Target, a C-type lectin domain-containing protein from oysters (Ostreidae): MIRIFCFVVLVTVASTERACDNGWLPYNNHCYWLSPSPLSFNNAVDICSKKGSNLIEIKDAAEEKWVFLQSRIRRYKTFWIGLTDVVNQNEYVYSSSGTKPIYTNWDKGQPQIGTKEDCAALPIDRKKWHDYPCSSKLQYICRKPANHYV

Starting design, a 67-residue minibinder: MTEEERQTRLALYIRIHAKSQRKLARLLAKMRREGPGGPDAAEDRAFAAYYRESIAAQQRMIARLRQ

Predicted complex (target, then binder):
Amino acid sequence: MIRIFCFVVLVTVASTERACDNGWLPYNNHCYWLSPSPLSFNNAVDICSKKGSNLIEIKDAAEEKWVFLQSRIRRYKTFWIGLTDVVNQNEYVYSSSGTKPIYTNWDKGQPQIGTKEDCAALPIDRKKWHDYPCSSKLQYICRKPANHYV
Amino acid sequence: MTEEERQTRLALYIRIHAKSQRKLARLLAKMRREGPGGPDAAEDRAFAAYYRESIAAQQRMIARLRQ
Repeated sequence: MIRIFCFVVLVTVASTERACDNGWLPYNNHCYWLSPSPLSFNNAVDICSKKGSNLIEIKDAAEEKWVFLQSRIRRYKTFWIGLTDVVNQNEYVYSSSGTKPIYTNWDKGQPQIGTKEDCAALPIDRKKWHDYPCSSKLQYICRKPANHYV
Repeated sequence: MTEEERQTRLALYIRIHAKSQRKLARLLAKMRREGPGGPDAAEDRAFAAYYRESIAAQQRMIARLRQ
């Protein structure tokens, strides 16, 4: 008397994690979060850090073009770039590392030499970087590595 | 983030925090000298609030990096 046991082979489908969390835009193995409301530079840095990210540090022209388009779609007027001279006046460094940038896109006559704390930002109507008082309330963009590589 | 990157960022924010504290102290001394009727009183109050917010944000960053 042969009893046939049907073995059901359960094929587990490995779930794929999204490249970016909900509310983050994917670009080139990174995730970008565009702020809904403006903050001062230091508060923007803090919020991005709480999100496990950095205030955006634009590394090349291709990234800048894409981020600029996303900011225009959201009707930004100006947004922070993670560069500041607060450590040493007139010496702009990345807010995440204190290192000098390789890629820059300063407007003519920018950054202005001054005595106030200044931070880098991108005014949409100028398309080039300007220095602003770090106390200004501007939109900001957080960037972090994608959850997995595409 | 690597341990080296964390220590570099910690050193950076300790310096930034110390600078913000010195700027606030200098501003408060100015405000005491000039009083509430001084020519810059409203602007100085706004900057003092900004420096206090910045110091708080920098303290939170430092605390996260030390964990």

The site combined a target helix, bearing Asn42, Asn43, Asp46 and Ser49, with neighboring loops. The binder's first helix lay along the loops around target Val86 and Ser96. Its second followed the target helix and reached target Glu117, Cys134 and Ser135. All structures and outcomes here were computed, and experiments might show otherwise. Each round altered the template, meaning the best design so far.

## Round 1: Arg9→Gln and Tyr50→His

Binder Arg9 hydrogen-bonded to target Asn54 and the Ser96 backbone. Binder Tyr50 lay against target Ser40, Cys134 and Ser135 and hydrogen-bonded to Asn42 and Glu117. The prediction for these swaps was a probable gain in affinity, and the variant became the template.

Gln9 still touched target Ser96, and His50 kept Cys134 and Ser135. Elsewhere, binder Thr8 reached target Ser97, and binder Met61 met target Val45 and Asp46. The shorter side chains may have let both helices settle closer.

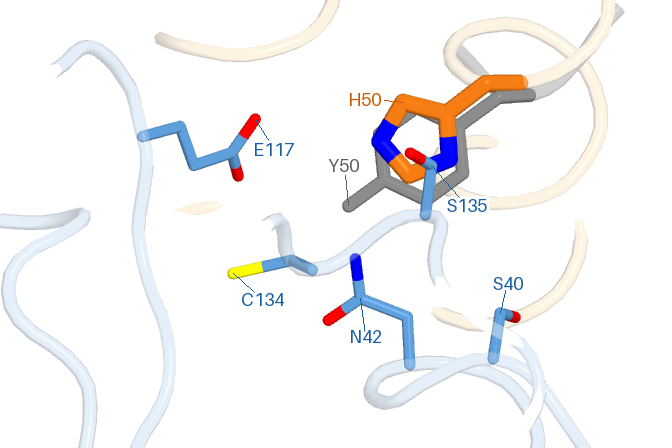
Tyr50→His, old side chain gray and new orange, with target Ser40, Asn42, Glu117, Cys134 and Ser135 in blue. Only one of the repeated predictions is pictured each time, with dashes for its possible hydrogen bonds; a bond that most other predictions lack is treated as absent in the text.

## Round 2: Arg60→Tyr and Arg64→His

Both arginines formed salt bridges with target Asp46, and Arg64 also engaged target Ser49 and Lys50. The predicted effect on affinity was strongly detrimental.

The variant could not be placed reliably, perhaps because neither replacement offered the aspartate a dependable positive charge.

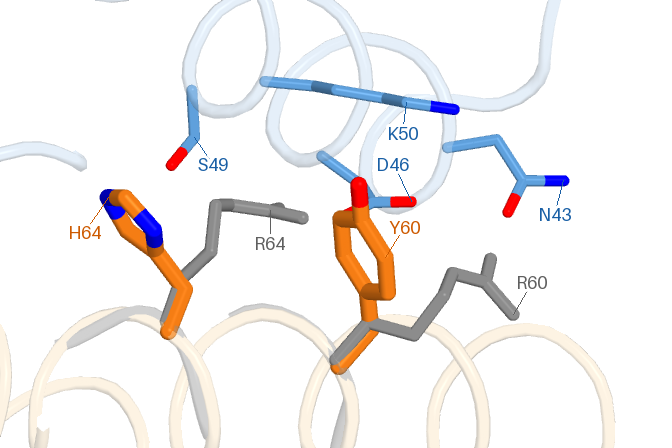
Arg60→Tyr and Arg64→His, overlaid on the template pose, with target Asn43, Asp46, Ser49 and Lys50.

## Round 3: Ile16→Leu and Gln58→Tyr

Binder Ile16 rested against target Val86 and Val87, while binder Gln58 only grazed target Asn42. Carrying both swaps, the binder formed a stronger modelled interaction than the template and replaced it.

Leu16 kept both valines, and Tyr58 leaned on target Asn42 and hydrogen-bonded to it. Binder Glu53 gained a hydrogen bond to target Ser40, although some packing elsewhere was lost. Tyrosine's reach may have helped, but neither swap was tested alone.

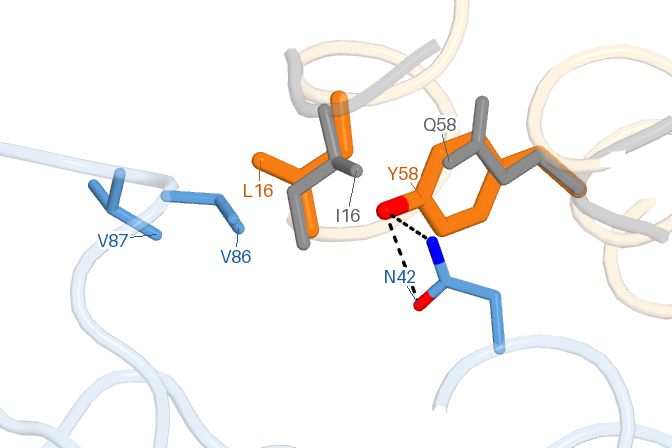
Ile16→Leu and Gln58→Tyr with target Asn42, Val86 and Val87.

## Round 4: Arg60→Phe and Met61→Leu

Binder Arg60 paired with target Asp46, and binder Met61 covered target Val45 and Asp46. Once the swaps were introduced, the predicted interaction weakened sharply.

No dependable binding geometry emerged. An uncharged ring probably suited the aspartate poorly, and branched leucine may have fitted less well than flexible methionine.

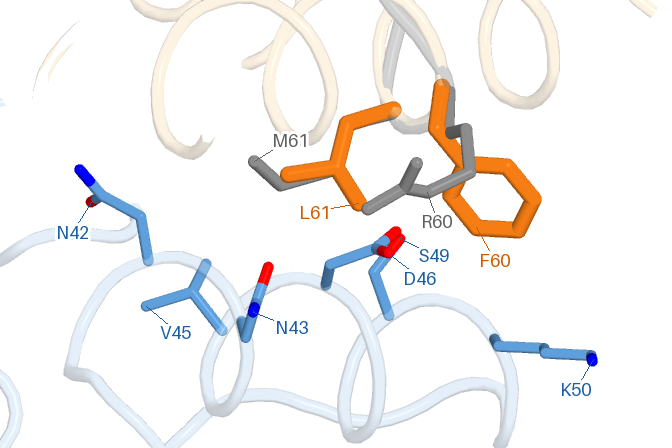
Arg60→Phe and Met61→Leu, overlaid on the template pose, near target Val45 and Asp46.

## Round 5: Gln9→Leu and Ala57→Gln

In this template, Gln9 hydrogen-bonded to target Asn54, and Ala57 sat against target Asn42. The calculation pointed to a large loss in affinity.

The binder's position became uncertain. Leucine could not supply the hydrogen bond, and glutamine may have crowded a space suited to alanine.

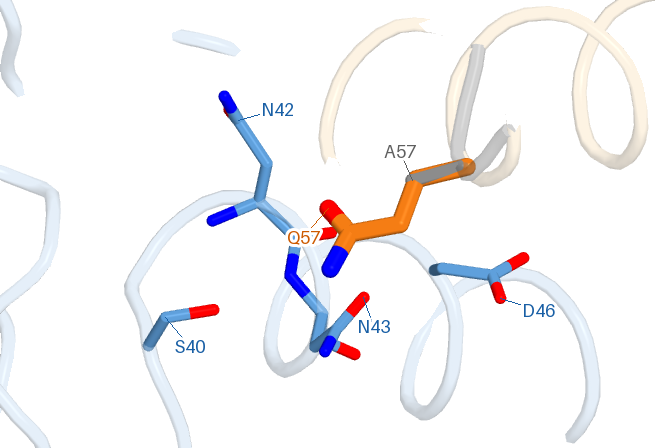
Ala57→Gln, overlaid on the template pose, with target Ser40, Asn42, Asn43 and Asp46.

## Round 6: Gln9→Glu and Tyr58→Leu

Binder Gln9 and Tyr58 hydrogen-bonded to target Asn54 and Asn42, respectively. The expected effect on affinity was severely detrimental.

The complex was poorly defined. Both swaps removed a side-chain hydrogen-bond donor, which may have left the asparagines without suitable partners.

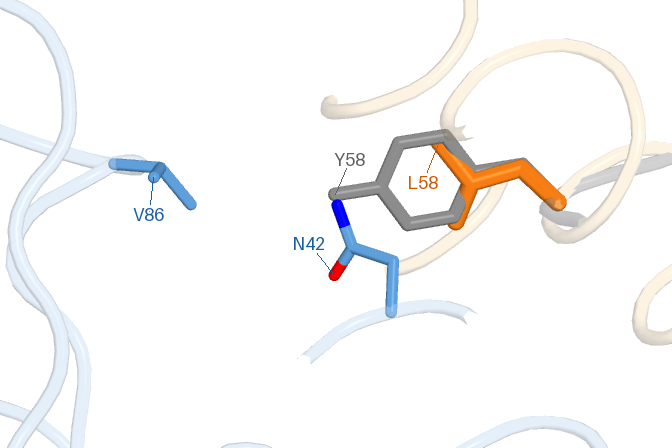
Tyr58→Leu, overlaid on the template pose, with target Asn42 and Val86.

## Round 7: His50→Asn and Tyr51→Ile

Binder His50 hydrogen-bonded to target Glu117 and lay against Cys134 and Ser135. Binder Tyr51 only brushed target Lys116 and Glu117. With these swaps, the computed interaction was far weaker than the template's.

New contacts could not be assigned. Asparagine, although polar, may have lacked the flat surface that a ring offered this loop.

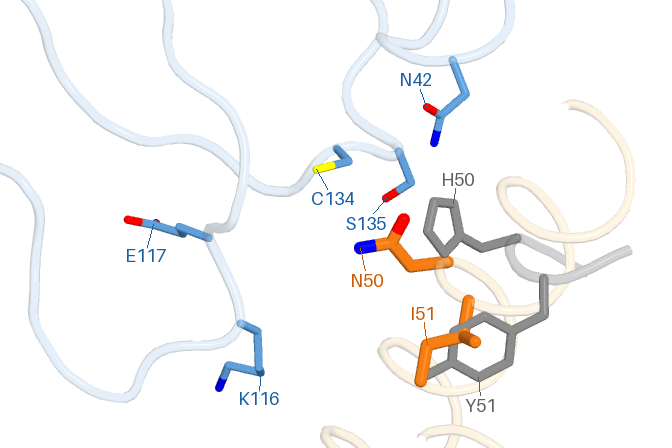
His50→Asn and Tyr51→Ile near target Lys116, Glu117, Cys134 and Ser135.

## Round 8: His50→Leu and Glu53→Lys

Binder His50 spanned target Glu117, Cys134 and Ser135, while binder Glu53 hydrogen-bonded to target Ser40 and Asn43. Once both were replaced, the modelled interaction weakened greatly.

No trustworthy arrangement resulted. Leucine lacked polar atoms and lysine could not accept hydrogen bonds as glutamate had, so either could have been responsible.

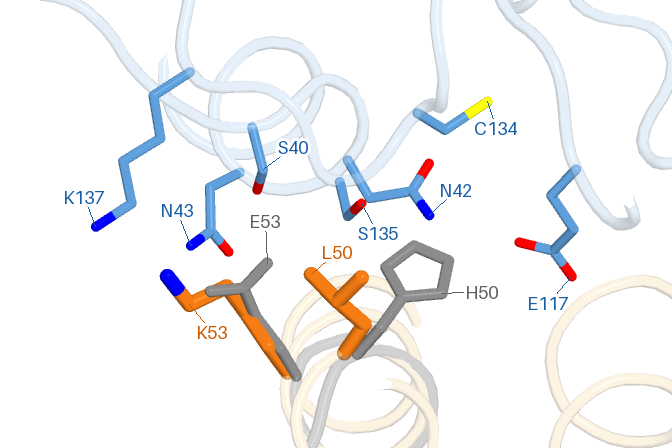
His50→Leu and Glu53→Lys, overlaid on the template pose, near target Ser40, Asn43, Glu117 and Ser135.

## Round 9: Phe47→Gln and Arg64→Tyr

Binder Phe47 leaned on target Lys116, and binder Arg64 held target Asp46, Ser49 and Lys50. The prediction was a steep loss in affinity.

The variant's placement was unresolved. Losing a salt bridge and a nonpolar contact may have loosened both ends of the second helix.

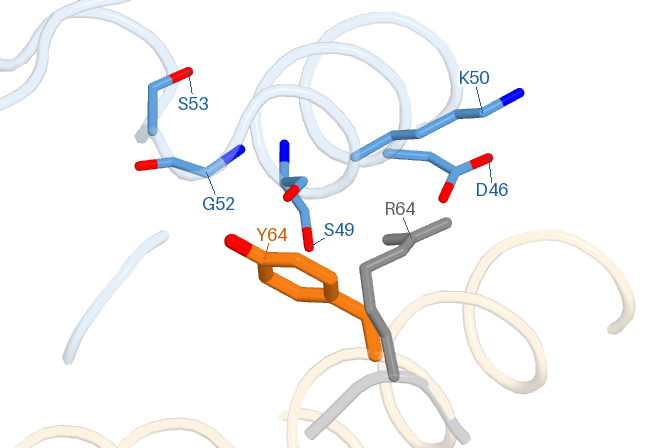
Arg64→Tyr, overlaid on the template pose, near target Asp46, Ser49 and Lys50.

## Round 10: Gln9→Ser and Phe47→His

Binder Gln9 reached target Asn54, and binder Phe47 covered target Lys116. The computed effect on affinity was highly detrimental.

The model gave no reliable interface. Serine may have been too short for the asparagine, and histidine too polar for the lysine's hydrocarbon stem.

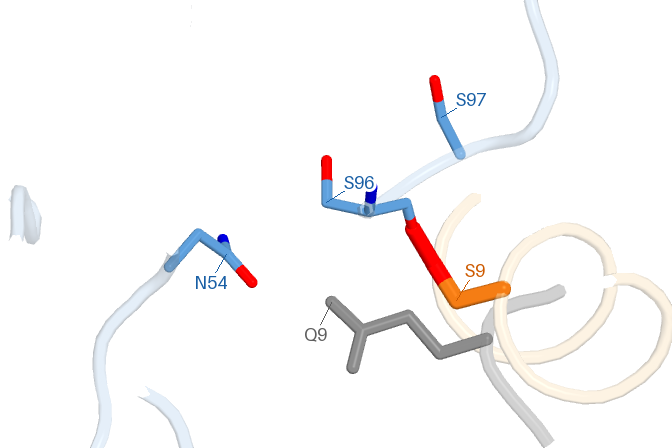
Gln9→Ser with target Asn54, Ser96 and Ser97.

## Round 11: Leu16→Met and Arg64→Tyr

Binder Leu16 touched target Val86 and Val87, and binder Arg64 paired with target Asp46. Carrying these swaps, the binder was predicted to bind far more weakly than the template.

Its orientation was uncertain. Since methionine preserved nonpolar character, losing the arginine seemed the likelier cause, consistent with rounds 2 and 9.

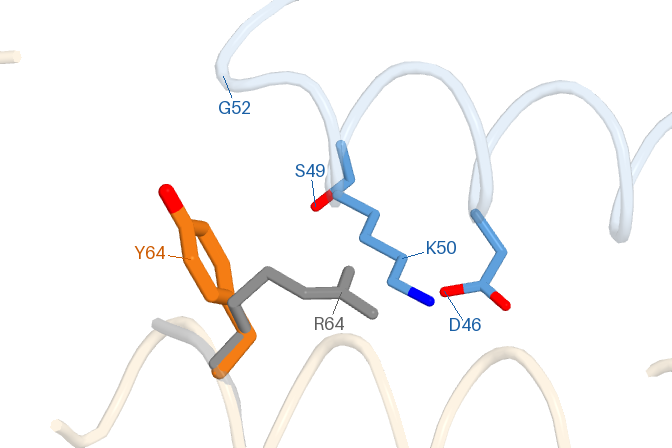
Arg64→Tyr, overlaid on the template pose, with target Asp46, Ser49, Lys50 and Gly52.

## Round 12: Asp40→Glu and Phe47→Met

Binder Asp40 sat in a loop without lasting target contact, while binder Phe47 lay against target Lys116. Once the swaps were made, the predicted interaction strengthened, and both entered the template.

Glu40 likewise found no steady partner, Met47 kept the lysine contact, and binder Glu43 gained a salt bridge to that same lysine. Flexible methionine may have made room for this pairing, though the loop swap could also have contributed.

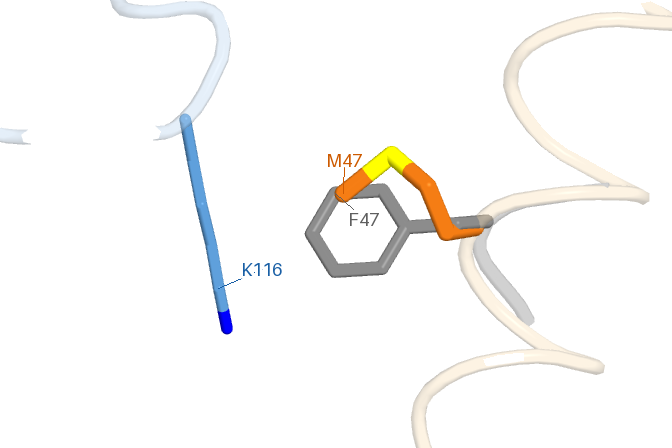
Phe47→Met with target Lys116.

## Round 13: Leu16→Phe and His50→Ser

Binder Leu16 covered target Val86 and Val87, and binder His50 engaged target Glu117, Cys134 and Ser135. The model indicated a large loss in affinity.

Phe16 kept the valines and added target Thr84, but Ser50 only skimmed target Ser135. Packing shifted elsewhere, and binder Lys19 lost its hydrogen bond to the target Val86 backbone. The extra bulk may have displaced the first helix, or simply failed to compensate for the missing histidine.

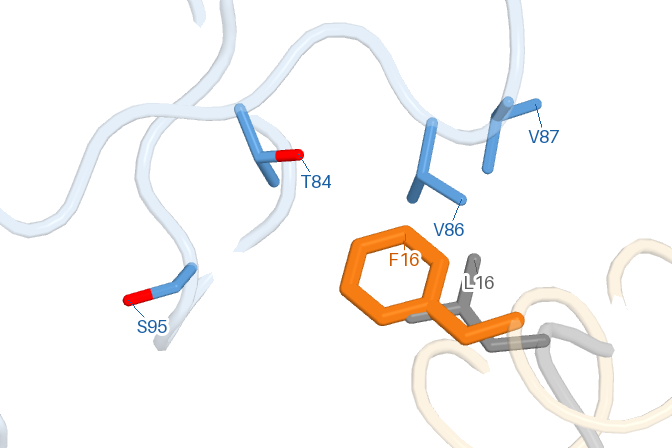
Leu16→Phe with target Thr84, Val86, Val87 and Ser95.

## Round 14: Met47→Trp and Ala56→Gly

Binder Met47 touched target Lys116, while Ala56, in the second helix, had no regular target partner. The predicted effect on affinity was detrimental.

Trp47 still met the lysine, but binder Glu43 lost its salt bridge, and binder Gln9 and Arg60 lost hydrogen bonds to target Ser96 and Asn43, respectively. The large ring may have obstructed the charge pair, and glycine may have loosened the helix.

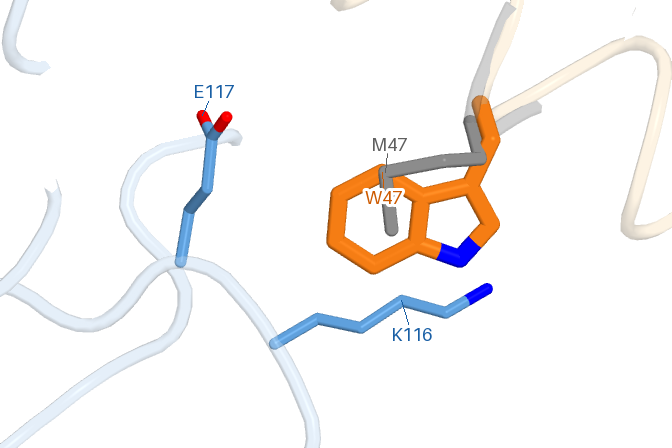
Met47→Trp with target Lys116 and Glu117.

## Round 15: Gln9→Tyr and Glu43→Ser

Binder Gln9 hydrogen-bonded to target Asn54 and the Ser96 backbone, and binder Glu43 paired with target Lys116. With both swaps, the modelled interaction was much weaker than the template's.

No credible placement emerged. Serine removed the charge pair, but earlier templates had managed without it, suggesting that rigid tyrosine also fitted poorly.

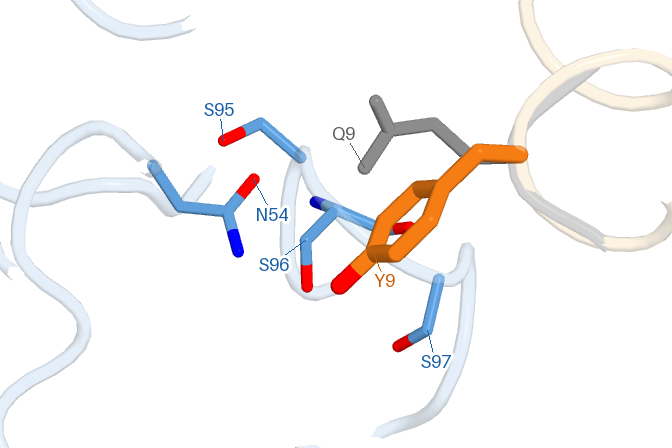
Gln9→Tyr, overlaid on the template pose, with target Asn54, Ser95, Ser96 and Ser97.

## Round 16: Arg60→Ser and Arg64→Lys

Both arginines bridged to target Asp46, with Arg60 also hydrogen-bonding to target Asn43 and Arg64 to target Ser49. Once they were exchanged, the computed interaction weakened drastically.

The binding geometry was left undetermined. A lone lysine apparently could not replace the combined charge and hydrogen bonding of the arginines.

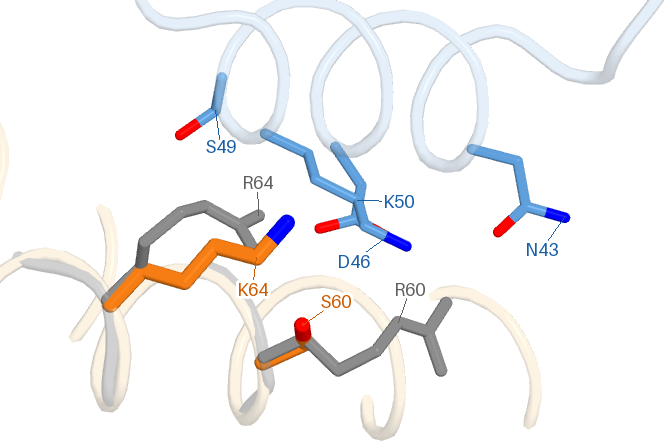
Arg60→Ser and Arg64→Lys, overlaid on the template pose, with target Asn43, Asp46, Ser49 and Lys50.

## The final design and its lessons

The best design came from round 12: MTEEERQTQLALYIRLHAKSQRKLARLLAKMRREGPGGPEAAEDRAMAAHYRESIAAYQRMIARLRQ

It carried Arg9→Gln, Ile16→Leu, Asp40→Glu, Phe47→Met, Tyr50→His and Gln58→Tyr. Its predicted binding was far better than the starting design's, and its interface was modelled with confidence.

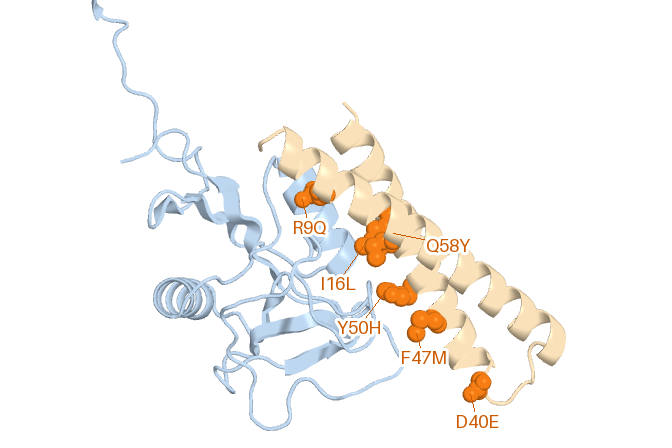
The final complex, target pale blue and binder pale orange, with side chains that differ from the start as orange spheres.

Because swaps came in pairs, preferences at single positions remained inferences. Against the target helix, the predictions favored binder Arg60 and Arg64 around target Asp46, with flexible Met61 beside them. They also favored binder Glu53 as a hydrogen-bond acceptor for target Ser40 and Asn43, and small Ala57 with hydrogen-bonding Tyr58 against target Asn42.

Along the loops, they favored glutamine at binder position 9 for target Asn54 and Ser96, leucine at 16 for target Val86 and Val87, and a compact polar ring at 50 for target Glu117, Cys134 and Ser135. Target Lys116 was best served by binder Met47 and Glu43 together. Binder Leu12, Tyr13, Lys19 and Lys23 also held the loops but were never varied.

The predictions argued against replacing the arginines facing target Asp46, removing the ring at binder position 50, placing polar or very bulky residues at 47, and trading hydrogen-bonding side chains for nonpolar ones on this largely polar site.